# Designing a nanobody against a DUF7249 family protein

The target is a DUF7249 family protein from Peptoniphilus, and the sequence used may be a single domain of it.

Target sequence: MKNTTYNGYKNYNTWNIALWISNNYNLYNLAVDFMNNFKGQAPYKKFIEFLELSNSKTPDNVKYIDNKLSYRELNSFMRDLI

Starting binder, a 126-residue nanobody: QVQLVESGGGPVEAGGSLRLSCAASGRTLGAYLLAWFRQAPGKEREFLSVLEGYGGRASIADSVKGRFTMSRDPAKITVYLQMNGLKPEDTAVYYCAAFDVLKDLSPFIPEDYADWGQGTQVTVSS

Computed backbone of the complex, before any changes:
Amino acid sequence: MKNTTYNGYKNYNTWNIALWISNNYNLYNLAVDFMNNFKGQAPYKKFIEFLELSNSKTPDNVKYIDNKLSYRELNSFMRDLI
Amino acid sequence: QVQLVESGGGPVEAGGSLRLSCAASGRTLGAYLLAWFRQAPGKEREFLSVLEGYGGRASIADSVKGRFTMSRDPAKITVYLQMNGLKPEDTAVYYCAAFDVLKDLSPFIPEDYADWGQGTQVTVSS
């Protein structure tokens, strides 16, 4: 399988997570605050752990922790918030 | 559902200080912010403070700004309300509440909170 993307992300699942973090006002503000204070290299999983969402899903039924996700893209997405 | 237990209330003289605690526990189905409200006799619940995130920054109501501060134990889901310079008009039942960031629109409105503690009474004498 060659590169298939969904709206500029590896797949639908990765895009869906970025969508929800960007478009929920409370979640977006929490993510920005997290990134202004986080000092590590892999912010996405730490953000999900901070919110206790590791066993949760987006409203579109996408797991926040899943081997389908591009964590590289989600970490880049998190860094671009600030 | 988040279970919330407040403690630390009681009688205090005007000008005094109290520190309220709220211990949170239970299963979490989404992200929660923890907040403090109070309700004086015959009045509606009033927003006091909410922790806004990872860095420990809080939004504080203008009516108590400079006197009340909110903090969190970084090791567990326990939040504190430090109340200094207490006045008789601070007499109220103080509530801890949990705001589901994924379902609710405003952390400042009591009707948008699903989970509440039992409350702890603070009585400030002159």

The site spans helices and loops of the target. It combines hydrophobic residues (Trp20, Leu27, Leu30, Phe50, Leu51, Leu53) with polar Asn24, Asn26 and Ser56 and acidic Asp33 and Glu52. Numbering runs sequentially along each chain, without an antibody scheme.

Every structure and binding outcome here comes from computation rather than experiment. Each mutant is compared with the parent sequence, the best design up to that point.

## Val101Leu

When you put Val101Leu into the binder, predicted affinity falls. Val101, in CDR3, rests against target Leu30 and hydrogen-bonds through its backbone to target Asn24. The mutant has no reliable modelled pose, so crowding by the larger leucine is only an inference.

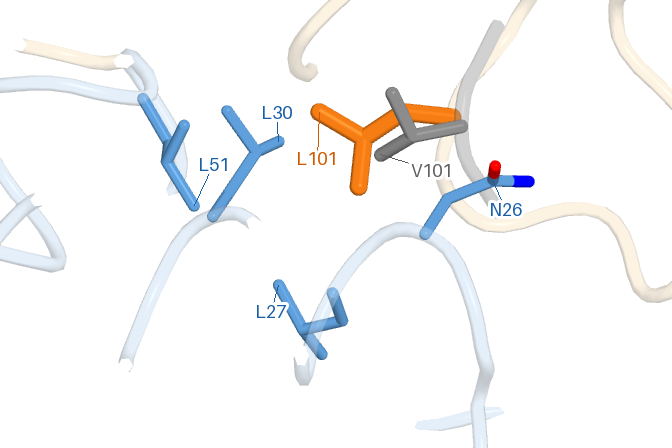
Val101Leu, with the old side chain gray, the new one orange, and target Asn26, Leu27, Leu30 and Leu51 blue. Throughout, dashed lines are the polar contacts of just the one model drawn; the discussion ignores those that don't recur across predictions.

## Glu52Gln and Tyr54Ile

Here Glu52Gln with Tyr54Ile lowers predicted binding. In CDR2, binder Glu52 only grazes target Leu30, whereas Tyr54 lies against target Phe34, Asn37 and Phe50 and makes a backbone hydrogen bond to Asp33. Losing the ring is a plausible cause, but the mutant's placement is uncertain and two residues change together.

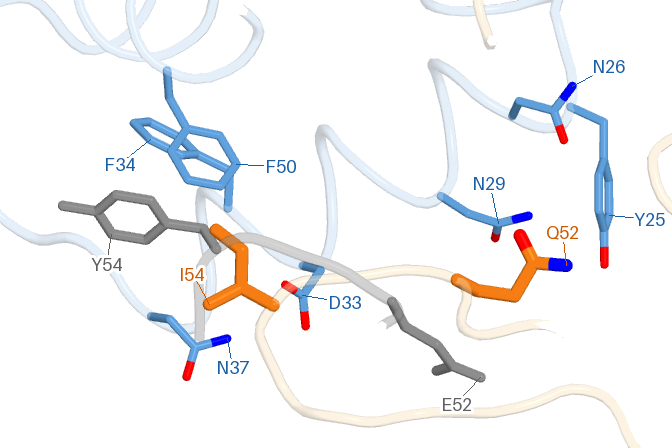
Glu52Gln and Tyr54Ile, with target residues including Asp33, Phe34, Asn37 and Phe50.

## Glu52Leu

Mutant Glu52Leu is predicted to be affinity-preserving. Leucine brushes target Leu30 as lightly as glutamate does, suggesting that this binder charge matters little. The parent sequence stays unchanged.

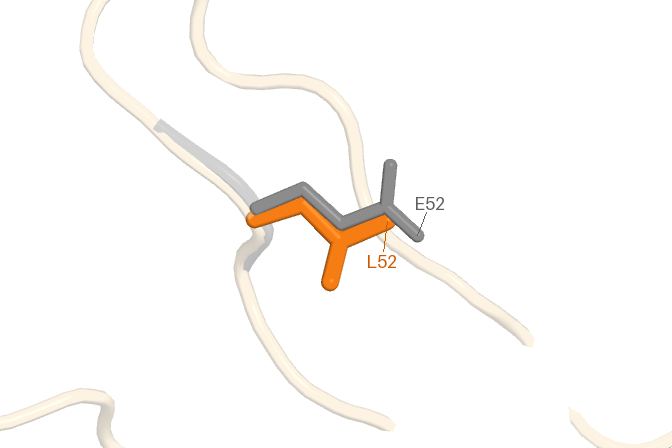
Binder Glu52Leu, with no target residue near enough to draw.

## Leu102Ala and Leu105Phe

With Leu102Ala and Leu105Phe in place, the binder is expected to underperform the parent sequence. In CDR3, Leu102 nestles against target Leu27 and Leu53, while Leu105 hardly reaches target Asn26. Alanine may give up hydrophobic contact, though without a dependable pose neither substitution can be singled out.

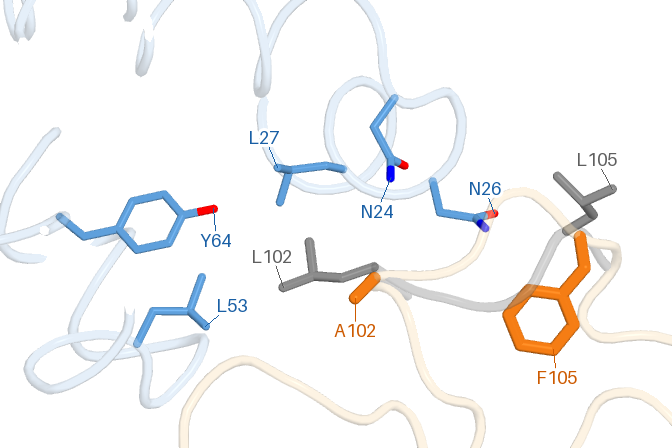
Leu102Ala and Leu105Phe overlaid on the parent's pose, near target Asn24, Asn26, Leu27, Leu53 and Tyr64.

## Gly30Val and Asp104Glu

The predicted effect of Gly30Val with Asp104Glu is that binding gets weaker. Gly30, in CDR1, skims target Leu51, Leu53 and Ser56, and Asp104, in CDR3, has no lasting partner. The mutant cannot be placed reliably, and these sparse contacts do not explain the loss.

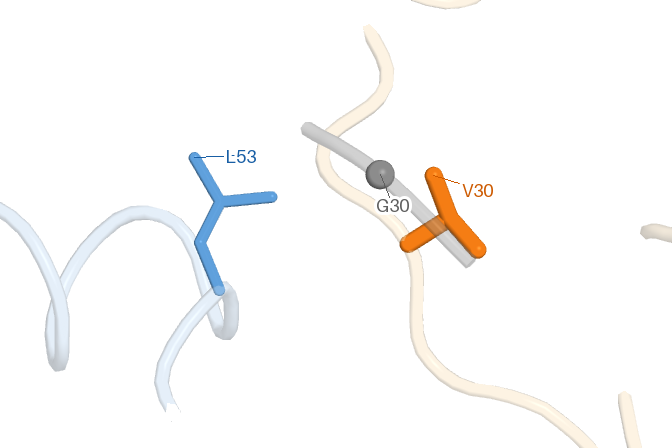
Gly30Val beside target Leu53.

## Gly30Tyr and Leu102Ile

If Gly30Tyr with Leu102Ile is tested, it is expected to come out behind the parent sequence. Tyrosine adds bulk near target Leu53, and isoleucine reshapes the side chain that meets target Leu27 and Leu53. Either could spoil the fit, but no trustworthy pose emerges.

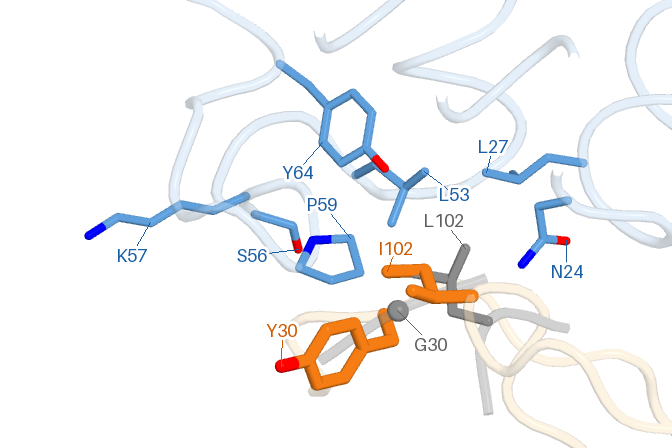
Gly30Tyr and Leu102Ile, with target residues including Leu27, Leu53 and Ser56.

## Leu102Asn

When you put Leu102Asn into the binder, computed affinity falls. The new contacts are uncertain, but this substitution isolates position 102. A polar amide is probably a poor replacement for leucine against target Leu27 and Leu53.

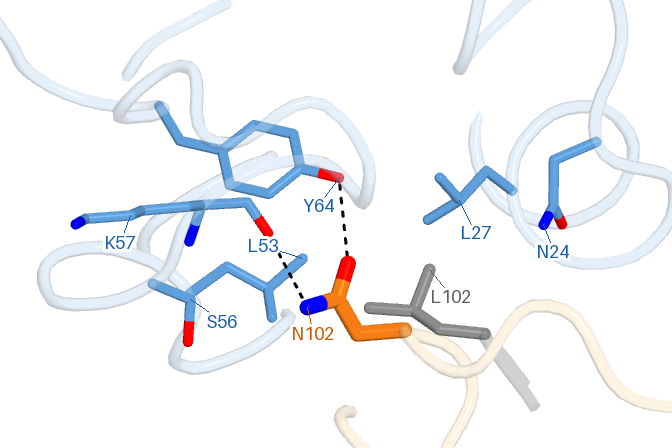
Leu102Asn, with target residues including Asn24, Leu27 and Leu53.

## Ala31Asp and Leu105Ile

Here Ala31Asp with Leu105Ile lowers modelled binding. Ala31, in CDR1, sits against target Leu51, while Leu105 has only a glancing contact with target Asn26. Burying a charge against leucine could be costly, although the pose is unresolved and the substitutions are not separated.

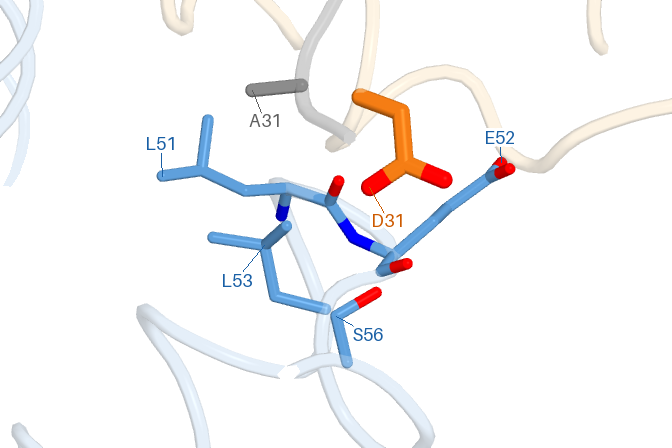
Ala31Asp overlaid on the parent's pose, near target Leu51, Glu52, Leu53 and Ser56.

## Asp104His

Mutant Asp104His is predicted to be affinity-lowering. Asp104 has no stable contact to lose and the mutant has no credible pose, so the contacts leave this result unexplained.

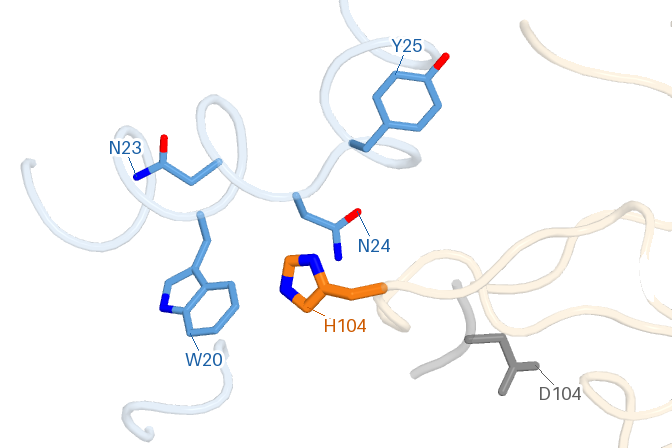
Asp104His overlaid on the parent's pose, near target Trp20, Asn23, Asn24 and Tyr25.

## Ala31Met and Tyr54Ile

With Ala31Met and Tyr54Ile in place, the binder is predicted to underperform the parent sequence. Methionine adds length beside target Leu51, and isoleucine removes the ring that meets target Phe34 and Phe50. The new arrangement is uncertain. Both mutants containing Tyr54Ile lose ground, which casts suspicion on it without isolating it.

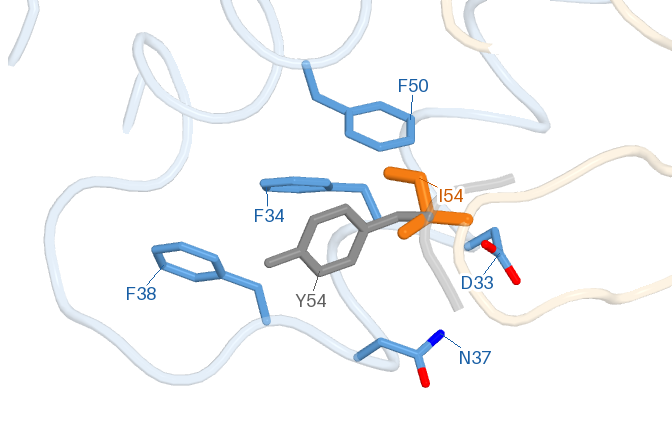
Tyr54Ile near target Asp33, Phe34, Asn37, Phe38 and Phe50.

## Thr28Arg and Asp104Asn

The predicted effect of Thr28Arg with Asp104Asn is that binding gets much stronger. Neither original residue holds a steady contact. Now Arg28, in CDR1, hydrogen-bonds to target Ser56 and the backbone of target Glu52, while Asn104 settles against target Asn24.

Neighbours shift too. Binder Gly30 gains a backbone hydrogen bond to target Glu52, Ala31 trades packing against target Leu51 for a bond between their backbones, and binder Leu33 reaches target Asn26. Adding a positive charge and removing a negative one may suit this partly acidic site, but the credit cannot be divided. Both substitutions are carried forward.

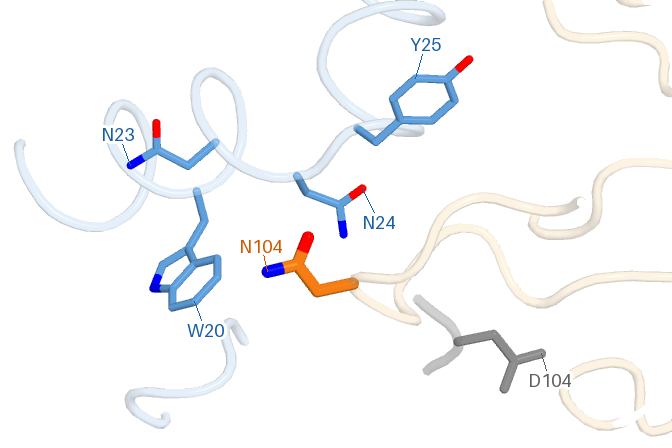
Asp104Asn, with the old binder overlaid on the new pose, near target Trp20, Asn23, Asn24 and Tyr25.

## Gly30Arg

If Gly30Arg is tested, it is expected to come out ahead of the parent sequence. Arginine keeps the backbone hydrogen bond to target Glu52 and adds packing against target Phe50 and Glu52. Its long, positive side chain plausibly suits this aromatic and acidic pair. The gain comes despite lost hydrogen bonds from Arg28 to target Ser56 and Ala31 to target Leu51, and lost contact between Tyr54 and target Asn37. Arg30 is kept.

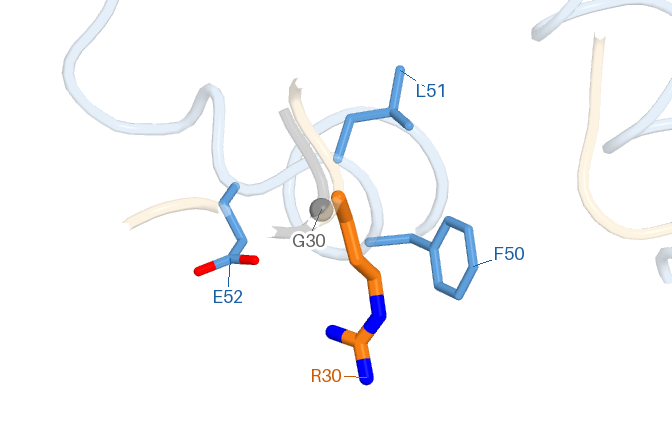
Gly30Arg beside target Phe50, Leu51 and Glu52.

## Tyr54Asp

When you put Tyr54Asp into the binder, predicted affinity falls sharply. In this parent, Tyr54 leans on target Leu30 and Phe50. Aspartate retains the backbone hydrogen bond to target Asp33 but loses the ring's contacts and brings a negative charge against that same acid. Repulsion and lost hydrophobic packing probably both contribute. Tyr54 stays.

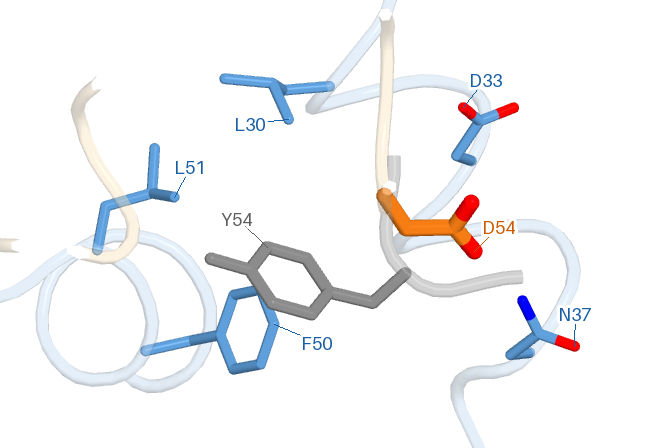
Tyr54Asp near target Leu30, Asp33, Asn37, Phe50 and Leu51.

## Ala31Ser

Here Ala31Ser raises predicted binding. Alanine by now only grazes target Leu51 and Leu53, whereas serine fits against both and hydrogen-bonds to the Leu51 backbone. A small hydroxyl group seems able to satisfy that backbone without crowding it. Elsewhere the binder gains packing at target Asn24 and Asn26, but loses contacts with Tyr25 and a hydrogen bond to Asn26. Ser31 joins the parent sequence.

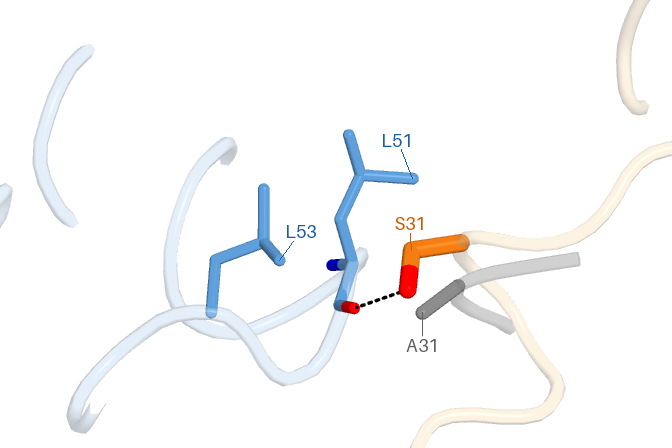
Ala31Ser beside target Leu51 and Leu53.

## Leu102Tyr

Mutant Leu102Tyr is predicted to be strongly affinity-lowering. Tyrosine keeps leucine's contact with target Leu53 and adds a hydrogen bond to target Ser56. However, Arg28 and Leu29 lose contacts with target Glu52, and Ser31 loses its bond to target Leu51. The larger ring may displace CDR1, costing more than one new bond repays. Leu102 stays.

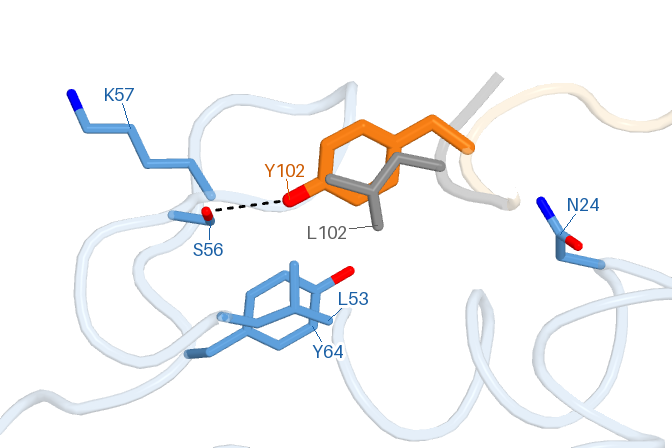
Leu102Tyr near target Asn24, Leu53, Ser56, Lys57 and Tyr64.

## Val101Ala and Lys103Leu

With Val101Ala and Lys103Leu in place, the binder is predicted to outperform the parent sequence. Ala101 gives up valine's packing against target Asn26 and Leu30 but keeps its backbone bond to Asn24. Where Lys103 has no stable contact, the Leu103 backbone hydrogen-bonds to target Asn24 and Asn26.

Leu102 also gains a backbone bond to target Asn24 and contact with Leu27, and Asn104 reaches target Trp20, although Phe99 leaves target Asn26. The pair may let CDR3 seat more closely, with neither substitution isolated as the cause. Both are kept.

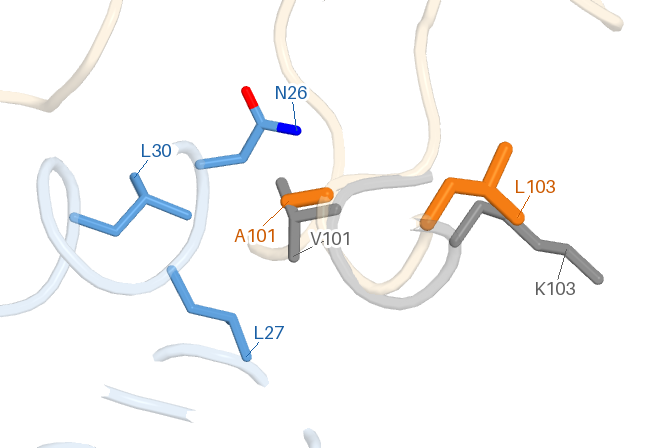
Val101Ala and Lys103Leu near target Asn26, Leu27 and Leu30.

## What this target wants from a binder

The best design carries Thr28Arg, Gly30Arg, Ala31Ser, Val101Ala, Lys103Leu and Asp104Asn. It is predicted to bind far better than the start, with a confidently modelled interface.

Final sequence: QVQLVESGGGPVEAGGSLRLSCAASGRRLRSYLLAWFRQAPGKEREFLSVLEGYGGRASIADSVKGRFTMSRDPAKITVYLQMNGLKPEDTAVYYCAAFDALLNLSPFIPEDYADWGQGTQVTVSS

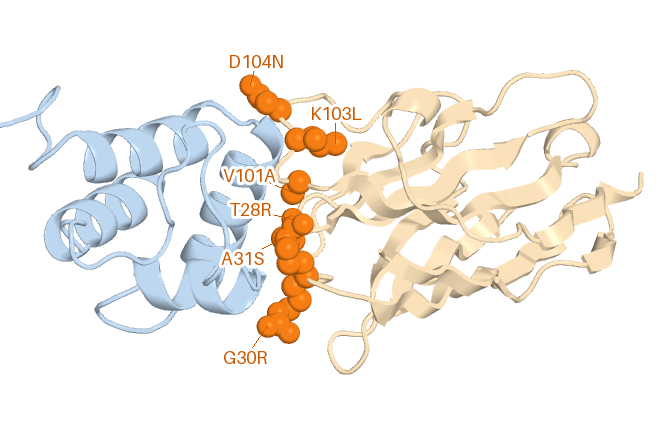
The final complex, with the target pale blue, the binder pale orange and side chains that differ from the start as orange spheres.

In CDR1, the predictions favor arginine at 30 and a small hydrogen-bond donor at 31, alongside Arg28. These engage the target from Phe50 to Leu53, and in the final model Arg30 forms a salt bridge with target Glu52. In CDR2, they favor aromatic Tyr54 against target Phe50, with the backbones of 54 and 55 bonded to target Asp33.

In CDR3, they favor leucine at 102 against target Leu27 and Leu53, within a loop whose backbone bonds to target Asn24 and Asn26. Small Ala101, nonpolar Leu103 and neutral Asn104 fit that arrangement, though, like Arg28, each is supported only as part of a pair.

The predictions argue most strongly against aspartate at 54 and tyrosine at 102, and also against asparagine at 102, leucine at 101 and histidine at 104.